# Reshaping a nanobody interface on a fungal dehydratase

How should a binder cover a surface where charged side chains crowd around a small nonpolar patch? Burying a charge costs water contacts that a partner must repay, while nonpolar groups help only where they fit. The target here, the 4a-hydroxytetrahydrobiopterin dehydratase of Rhodotorula (possibly a single domain of it), poses this problem. Its strands display I49, V50 and A51 near R63, D64, K66 and R99, and a helix adds E41, Q44, Q45 and K46.

All structures here are modeled, so every effect on binding is a prediction rather than a measurement.

Target sequence: MLAHVLSRQHGARVLSSVTQRMSSTSNAALRRQLASPESLEGLQQKGWIVASGPGEGTQKLTRDYKFPNFIEAWGFMSRVAIWAEKLNHHPEWSNVYNRVSIALTTHDEGNRLTALDVKMADRIEQLAGEQAS

Starting nanobody: DVQLQASGGGSVQAGGSLRLSCVASQNIFDFLAMGWYRQVPGSQRERVALISETVTSYAGSVEGRFTISRDNAKNSIYLQMNNLKPEDSAVYYCRADDDGDYWGQGTQVTVSS

Numbering runs sequentially along each chain and follows no antibody scheme. Initially, binder R47, D97 and D98 form salt bridges with target E41, R63 and K66, respectively. In CDR1, the backbones of F29 and D30 hydrogen-bond to target R99 and K66. In CDR2, L50 and V55 rest against target I49. Each mutant changes the binder and is compared with the parent, the best design so far.

## T56V

With T56V, predicted affinity falls sharply. Binder T56 in CDR2 only grazes target A51, yet replacing its hydroxyl with a methyl leaves no reliable binding pose. So faint a contact does not explain the loss, and the parent stays.

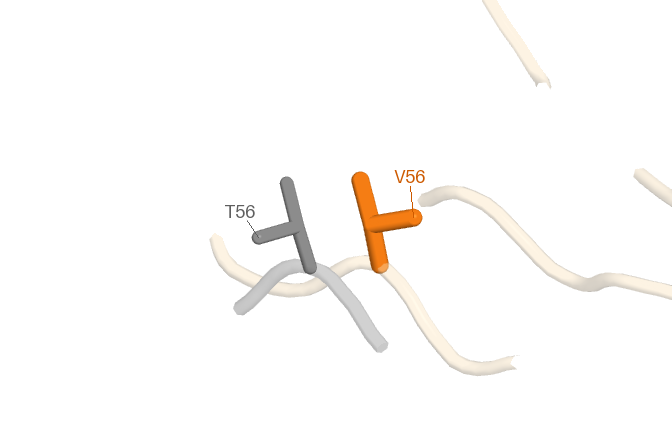
T56V is shown with the old side chain gray and the new one orange; target residues, blue in the close-ups, are too distant to appear here. The close-ups each come from a single predicted structure, whose polar contacts are dashed; only those that persist from model to model count as bonds in the text.

## S57M

S57M is far inferior by the score. Binder S57 hydrogen-bonds to the backbone of target V50, whereas the methionine mutant cannot be placed with confidence. Methionine lacks the hydroxyl and may be too long to sit beside this strand.

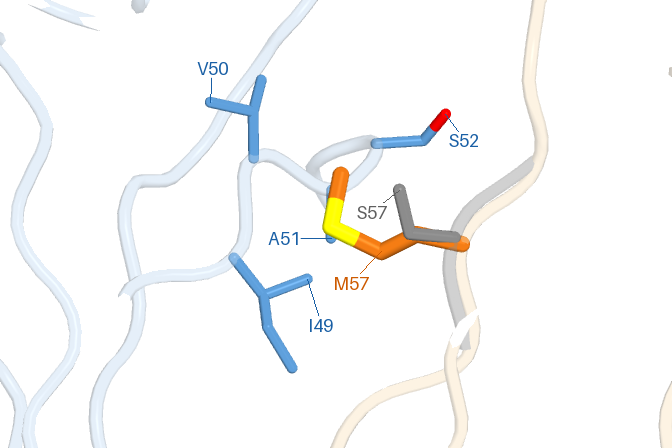
S57M is laid onto the parent's pose beside target I49, V50, A51 and S52.

## F29L and V55A

Together, F29L and V55A leave predicted affinity about level. Binder position 29 loses its backbone hydrogen bond to target R99, and A55 only brushes I49 and A51, where valine packed. The pose shifts, breaking the bond from binder S57 to V50, while binder Y37, R45 and R47 gain hydrogen bonds to target Q45. Gains and losses may cancel, and the pair is not kept.

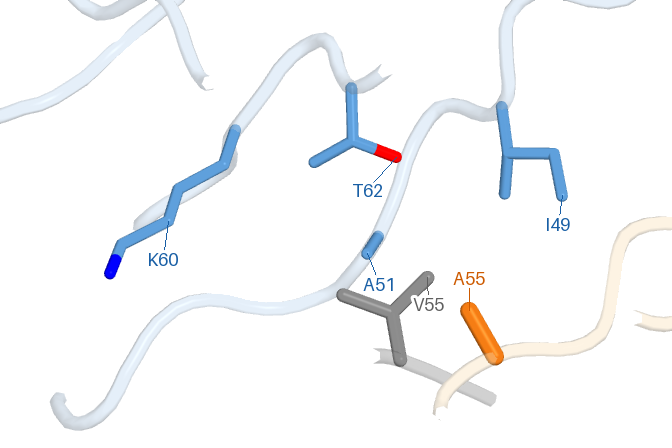
V55A is shown with target I49, A51, K60 and T62.

## S57L

Predicted affinity falls steeply with S57L. Like methionine, leucine cannot supply the serine's hydrogen bond to the target V50 backbone, and no dependable pose emerges. Either the missing hydroxyl or the added bulk could be responsible.

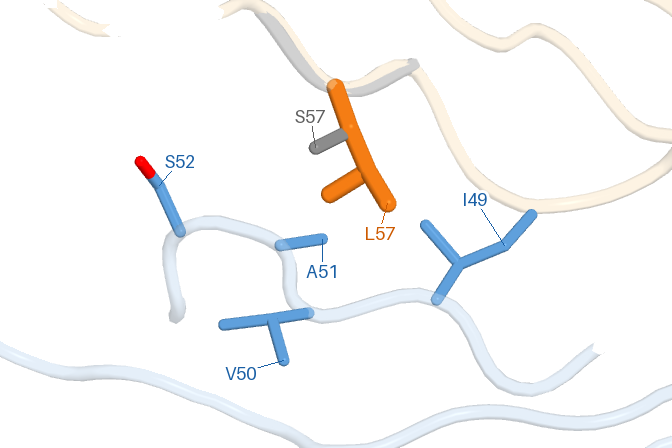
S57L is superimposed on the parent's pose near target I49, V50, A51 and S52.

## V55A and D97L

Pairing V55A with D97L makes predicted affinity rise. Binder A55 again loosens its hold on target I49 and A51. In CDR3, L97 gives up the salt bridge to target R63 and lies lightly against K46, G47 and R63.

The binder shifts, so that its L32 reaches target R99 and its Y37 packs against Q45 and hydrogen-bonds to that residue's backbone. The bond from S57 to target V50 disappears. The new seating may outweigh the lost polar contacts, though this mutant cannot divide the credit between its changes. It becomes the parent.

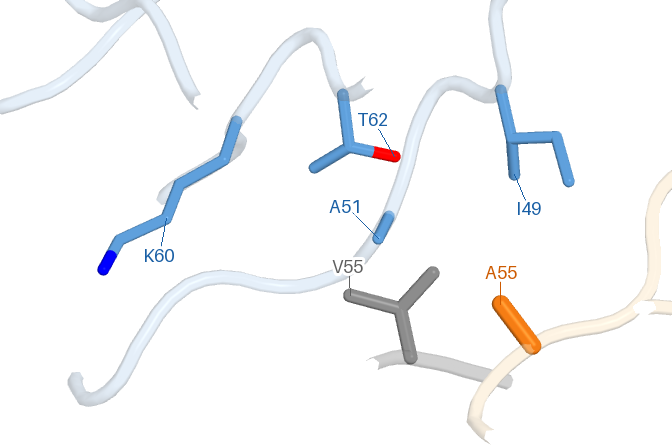
V55A appears beside target I49, A51, K60 and T62.

## T56V on the A55/L97 parent

This time T56V leaves predicted affinity essentially unchanged. Binder T56 skims target I49, and valine skims I49 and V50. The change is not adopted, but the contrast with its earlier result shows how much a substitution can depend on its background.

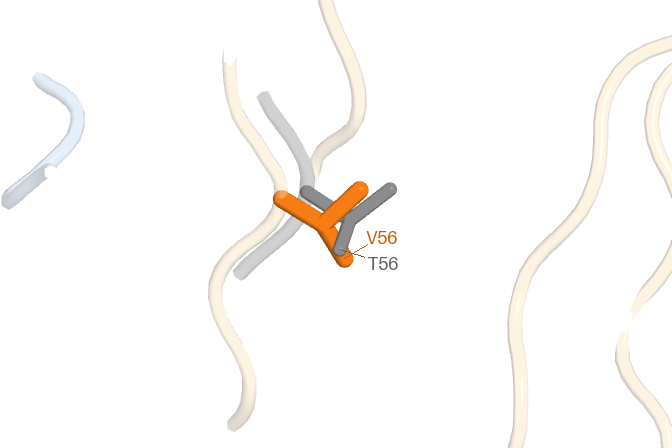
T56V is shown with no target residue near enough to draw.

## A55Y and D99T

The A55Y and D99T mutant is inferior by the score. Binder Y55 packs against target I49, which alanine only brushed, and T99 trades a faint contact with K66 for packing on P68. Binder D98 also settles against target K66, but L50 loses its packing on I49. The tyrosine may displace a useful neighbor, although removing the aspartate could matter too. Neither change is kept.

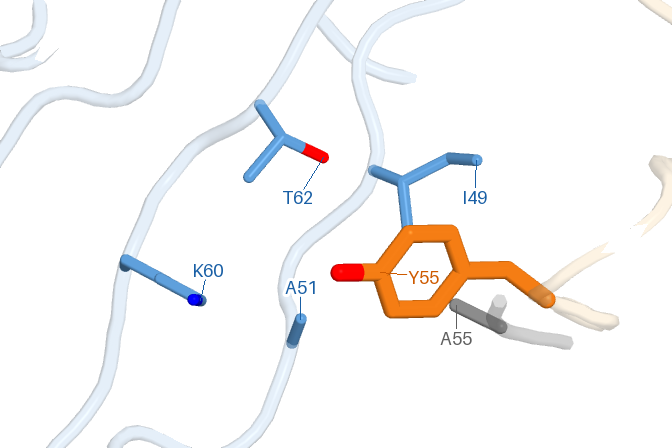
A55Y is shown among target I49, A51, K60 and T62.

## L97D

Reverting with L97D makes predicted affinity fall, even though the salt bridge to target R63 returns. Binder R95 now sits close to R63, positive charge beside positive charge, and loses its hydrogen bond to the backbone of target Q45. The bridge apparently costs more in its surroundings than it earns. This single change shows that leucine is preferred here with A55 present, so L97 stays.

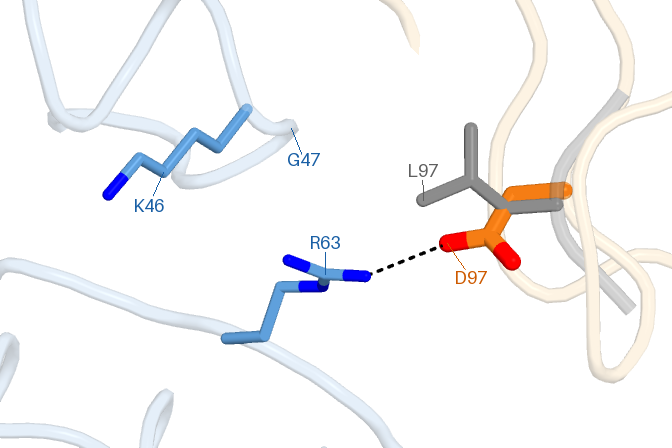
L97D is shown with target K46, G47 and R63.

## L32G

Predicted affinity rises with L32G. Binder L32 in CDR1 packs against target D64, Y65, K66 and R99, while glycine makes only glancing contact with R63 and D64.

The pose moves again. Binder F29 packs on target R99 and hydrogen-bonds to it through the backbone, and D30 exchanges its backbone bond to K66 for a salt bridge. Binder Y37 lets go of Q45. Removing leucine plausibly lets the loop fit this charged patch better, and G32 is carried forward.

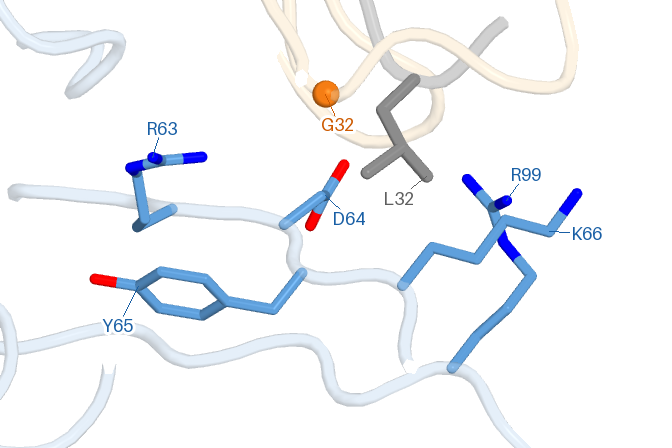
L32G is shown against target R63, D64, Y65, K66 and R99.

## F29L

On its own, F29L is about equal to the parent by the score. Leucine keeps only a light touch on target R99, losing the packing and backbone hydrogen bond of binder F29. Those contacts seem to add little net benefit, but with no gain from the change, F29 remains.

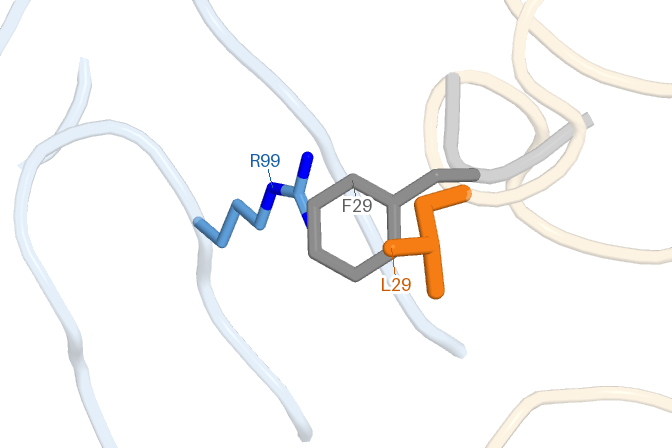
F29L is shown next to target R99.

## R95H

R95H causes a large fall in predicted affinity. Binder R95 in CDR3 hydrogen-bonds to both the side chain and backbone of target Q45, whereas histidine holds no lasting contact. Binder L50 also loses its packing on Q44, and a restored bond from S57 to V50 does not compensate. Arginine's reach and multiple hydrogen-bond donors probably suit this helix, and it is retained.

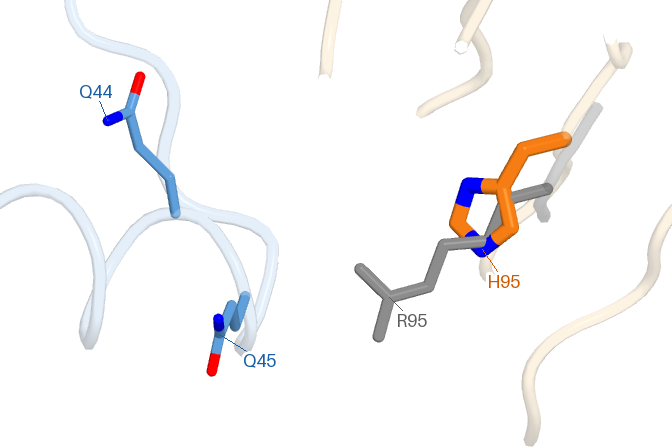
R95H is shown with target Q44 and Q45.

## S57G

S57G is far superior by the score and becomes the parent. Binder S57, by now without its hydrogen bond, only grazes target Q44, I49 and V50, and glycine grazes I49 and V50. That small difference does not explain the gain. Taken with methionine and leucine, it suggests that space is tight here, or that the backbone benefits from glycine's freedom.

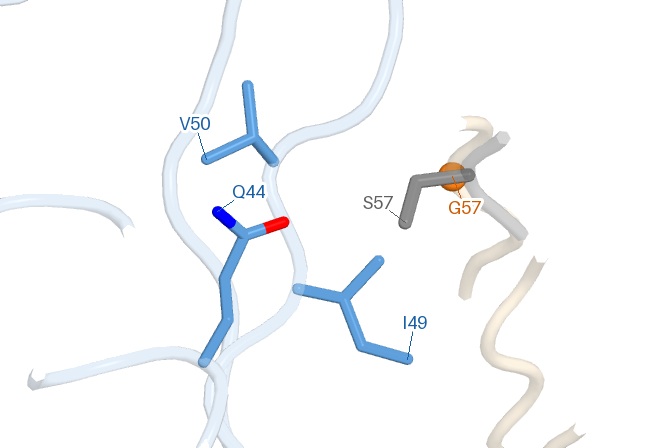
S57G is shown beside target Q44, I49 and V50.

## S52I and T54Y

Combining S52I with T54Y makes predicted affinity fall dramatically. In the parent, binder S52 and T54 both hydrogen-bond to target D64, and T54 also packs against it. The mutant yields no trustworthy pose. Larger, more hydrophobic side chains probably crowd the carboxylate and deprive it of partners, though their separate effects are unknown. Both changes are discarded.

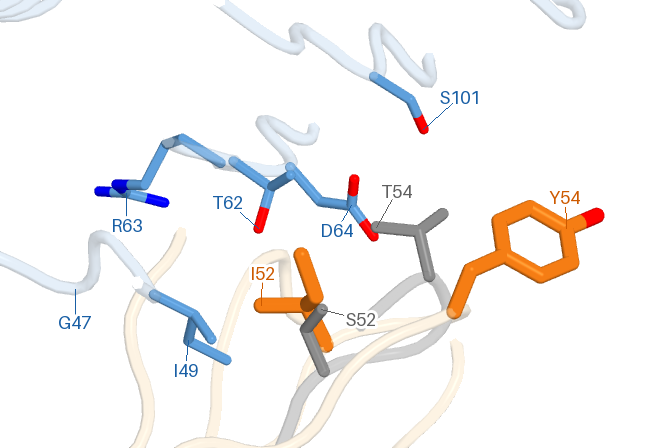
S52I and T54Y are shown with target G47, I49, T62, R63, D64 and S101.

## F29L and L50P

Predicted affinity falls when F29L accompanies L50P. Binder L29 still packs on target R99, without the backbone bond, and P50 packs on I49 as leucine did. Elsewhere, binder R47 and R95 lose hydrogen bonds to the side chains of target Q44 and Q45. F29L was neutral on an earlier parent, so proline's backbone constraint is the likelier cause, though it is not tested alone. The parent stands.

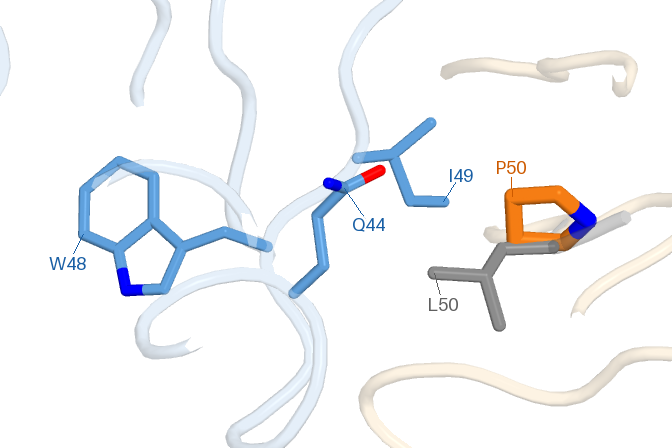
L50P is shown near target Q44, W48 and I49.

## G32L and T54W

G32L with T54W is inferior by the score and is set aside. Binder L32 regains packing on target D64 and Y65, and D30 recovers its backbone bond to K66, but F29 stops packing on R99. Binder W54 hydrogen-bonds to target S101 instead of D64, and S52 and E53 lose their bonds to D64 as well. Stripping that aspartate of partners is a plausible cost, to which either bulky residue could contribute.

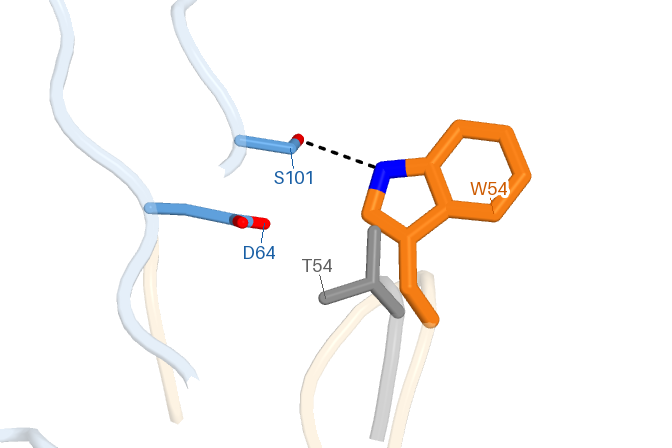
T54W is shown with target D64 and S101.

## The resulting design

The best design carries L32G, V55A, S57G and D97L. It is far superior to the start by the score, and its interface is modeled with confidence.

Final nanobody: DVQLQASGGGSVQAGGSLRLSCVASQNIFDFGAMGWYRQVPGSQRERVALISETATGYAGSVEGRFTISRDNAKNSIYLQMNNLKPEDSAVYYCRALDDGDYWGQGTQVTVSS

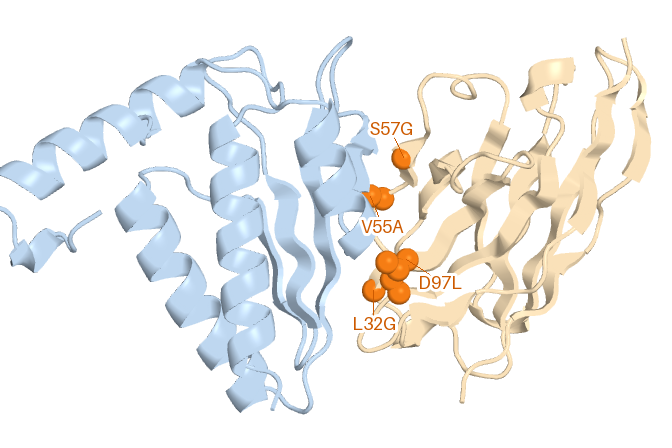
The final complex shows the target in pale blue, the binder in pale orange and the changed side chains as orange spheres.

## What this target wants

The predictions favor polar partners at two places. At the target helix, long, donor-rich arginines suit the site: binder R95 bonds to Q45, while R47 pairs with E41 and bonds to Q44. Around target D64, they favor the small hydroxyl residues S52 and T54, supported by the backbone of E53. Binder D30 adds a salt bridge to K66, and F29 rests on R99, where leucine does about as well.

Nonpolar contacts stay modest, with binder L50 on target I49, A55 on I49 and T62, and L97 on K46. Glycine is preferred at binder positions 32 and 57.

The models argue against bulk at 32 or 57, histidine at 95, and aspartate at 97 despite its salt bridge. Large residues at 52, 54 or 55 and proline at 50 are also suspect, though they appear only in combined changes.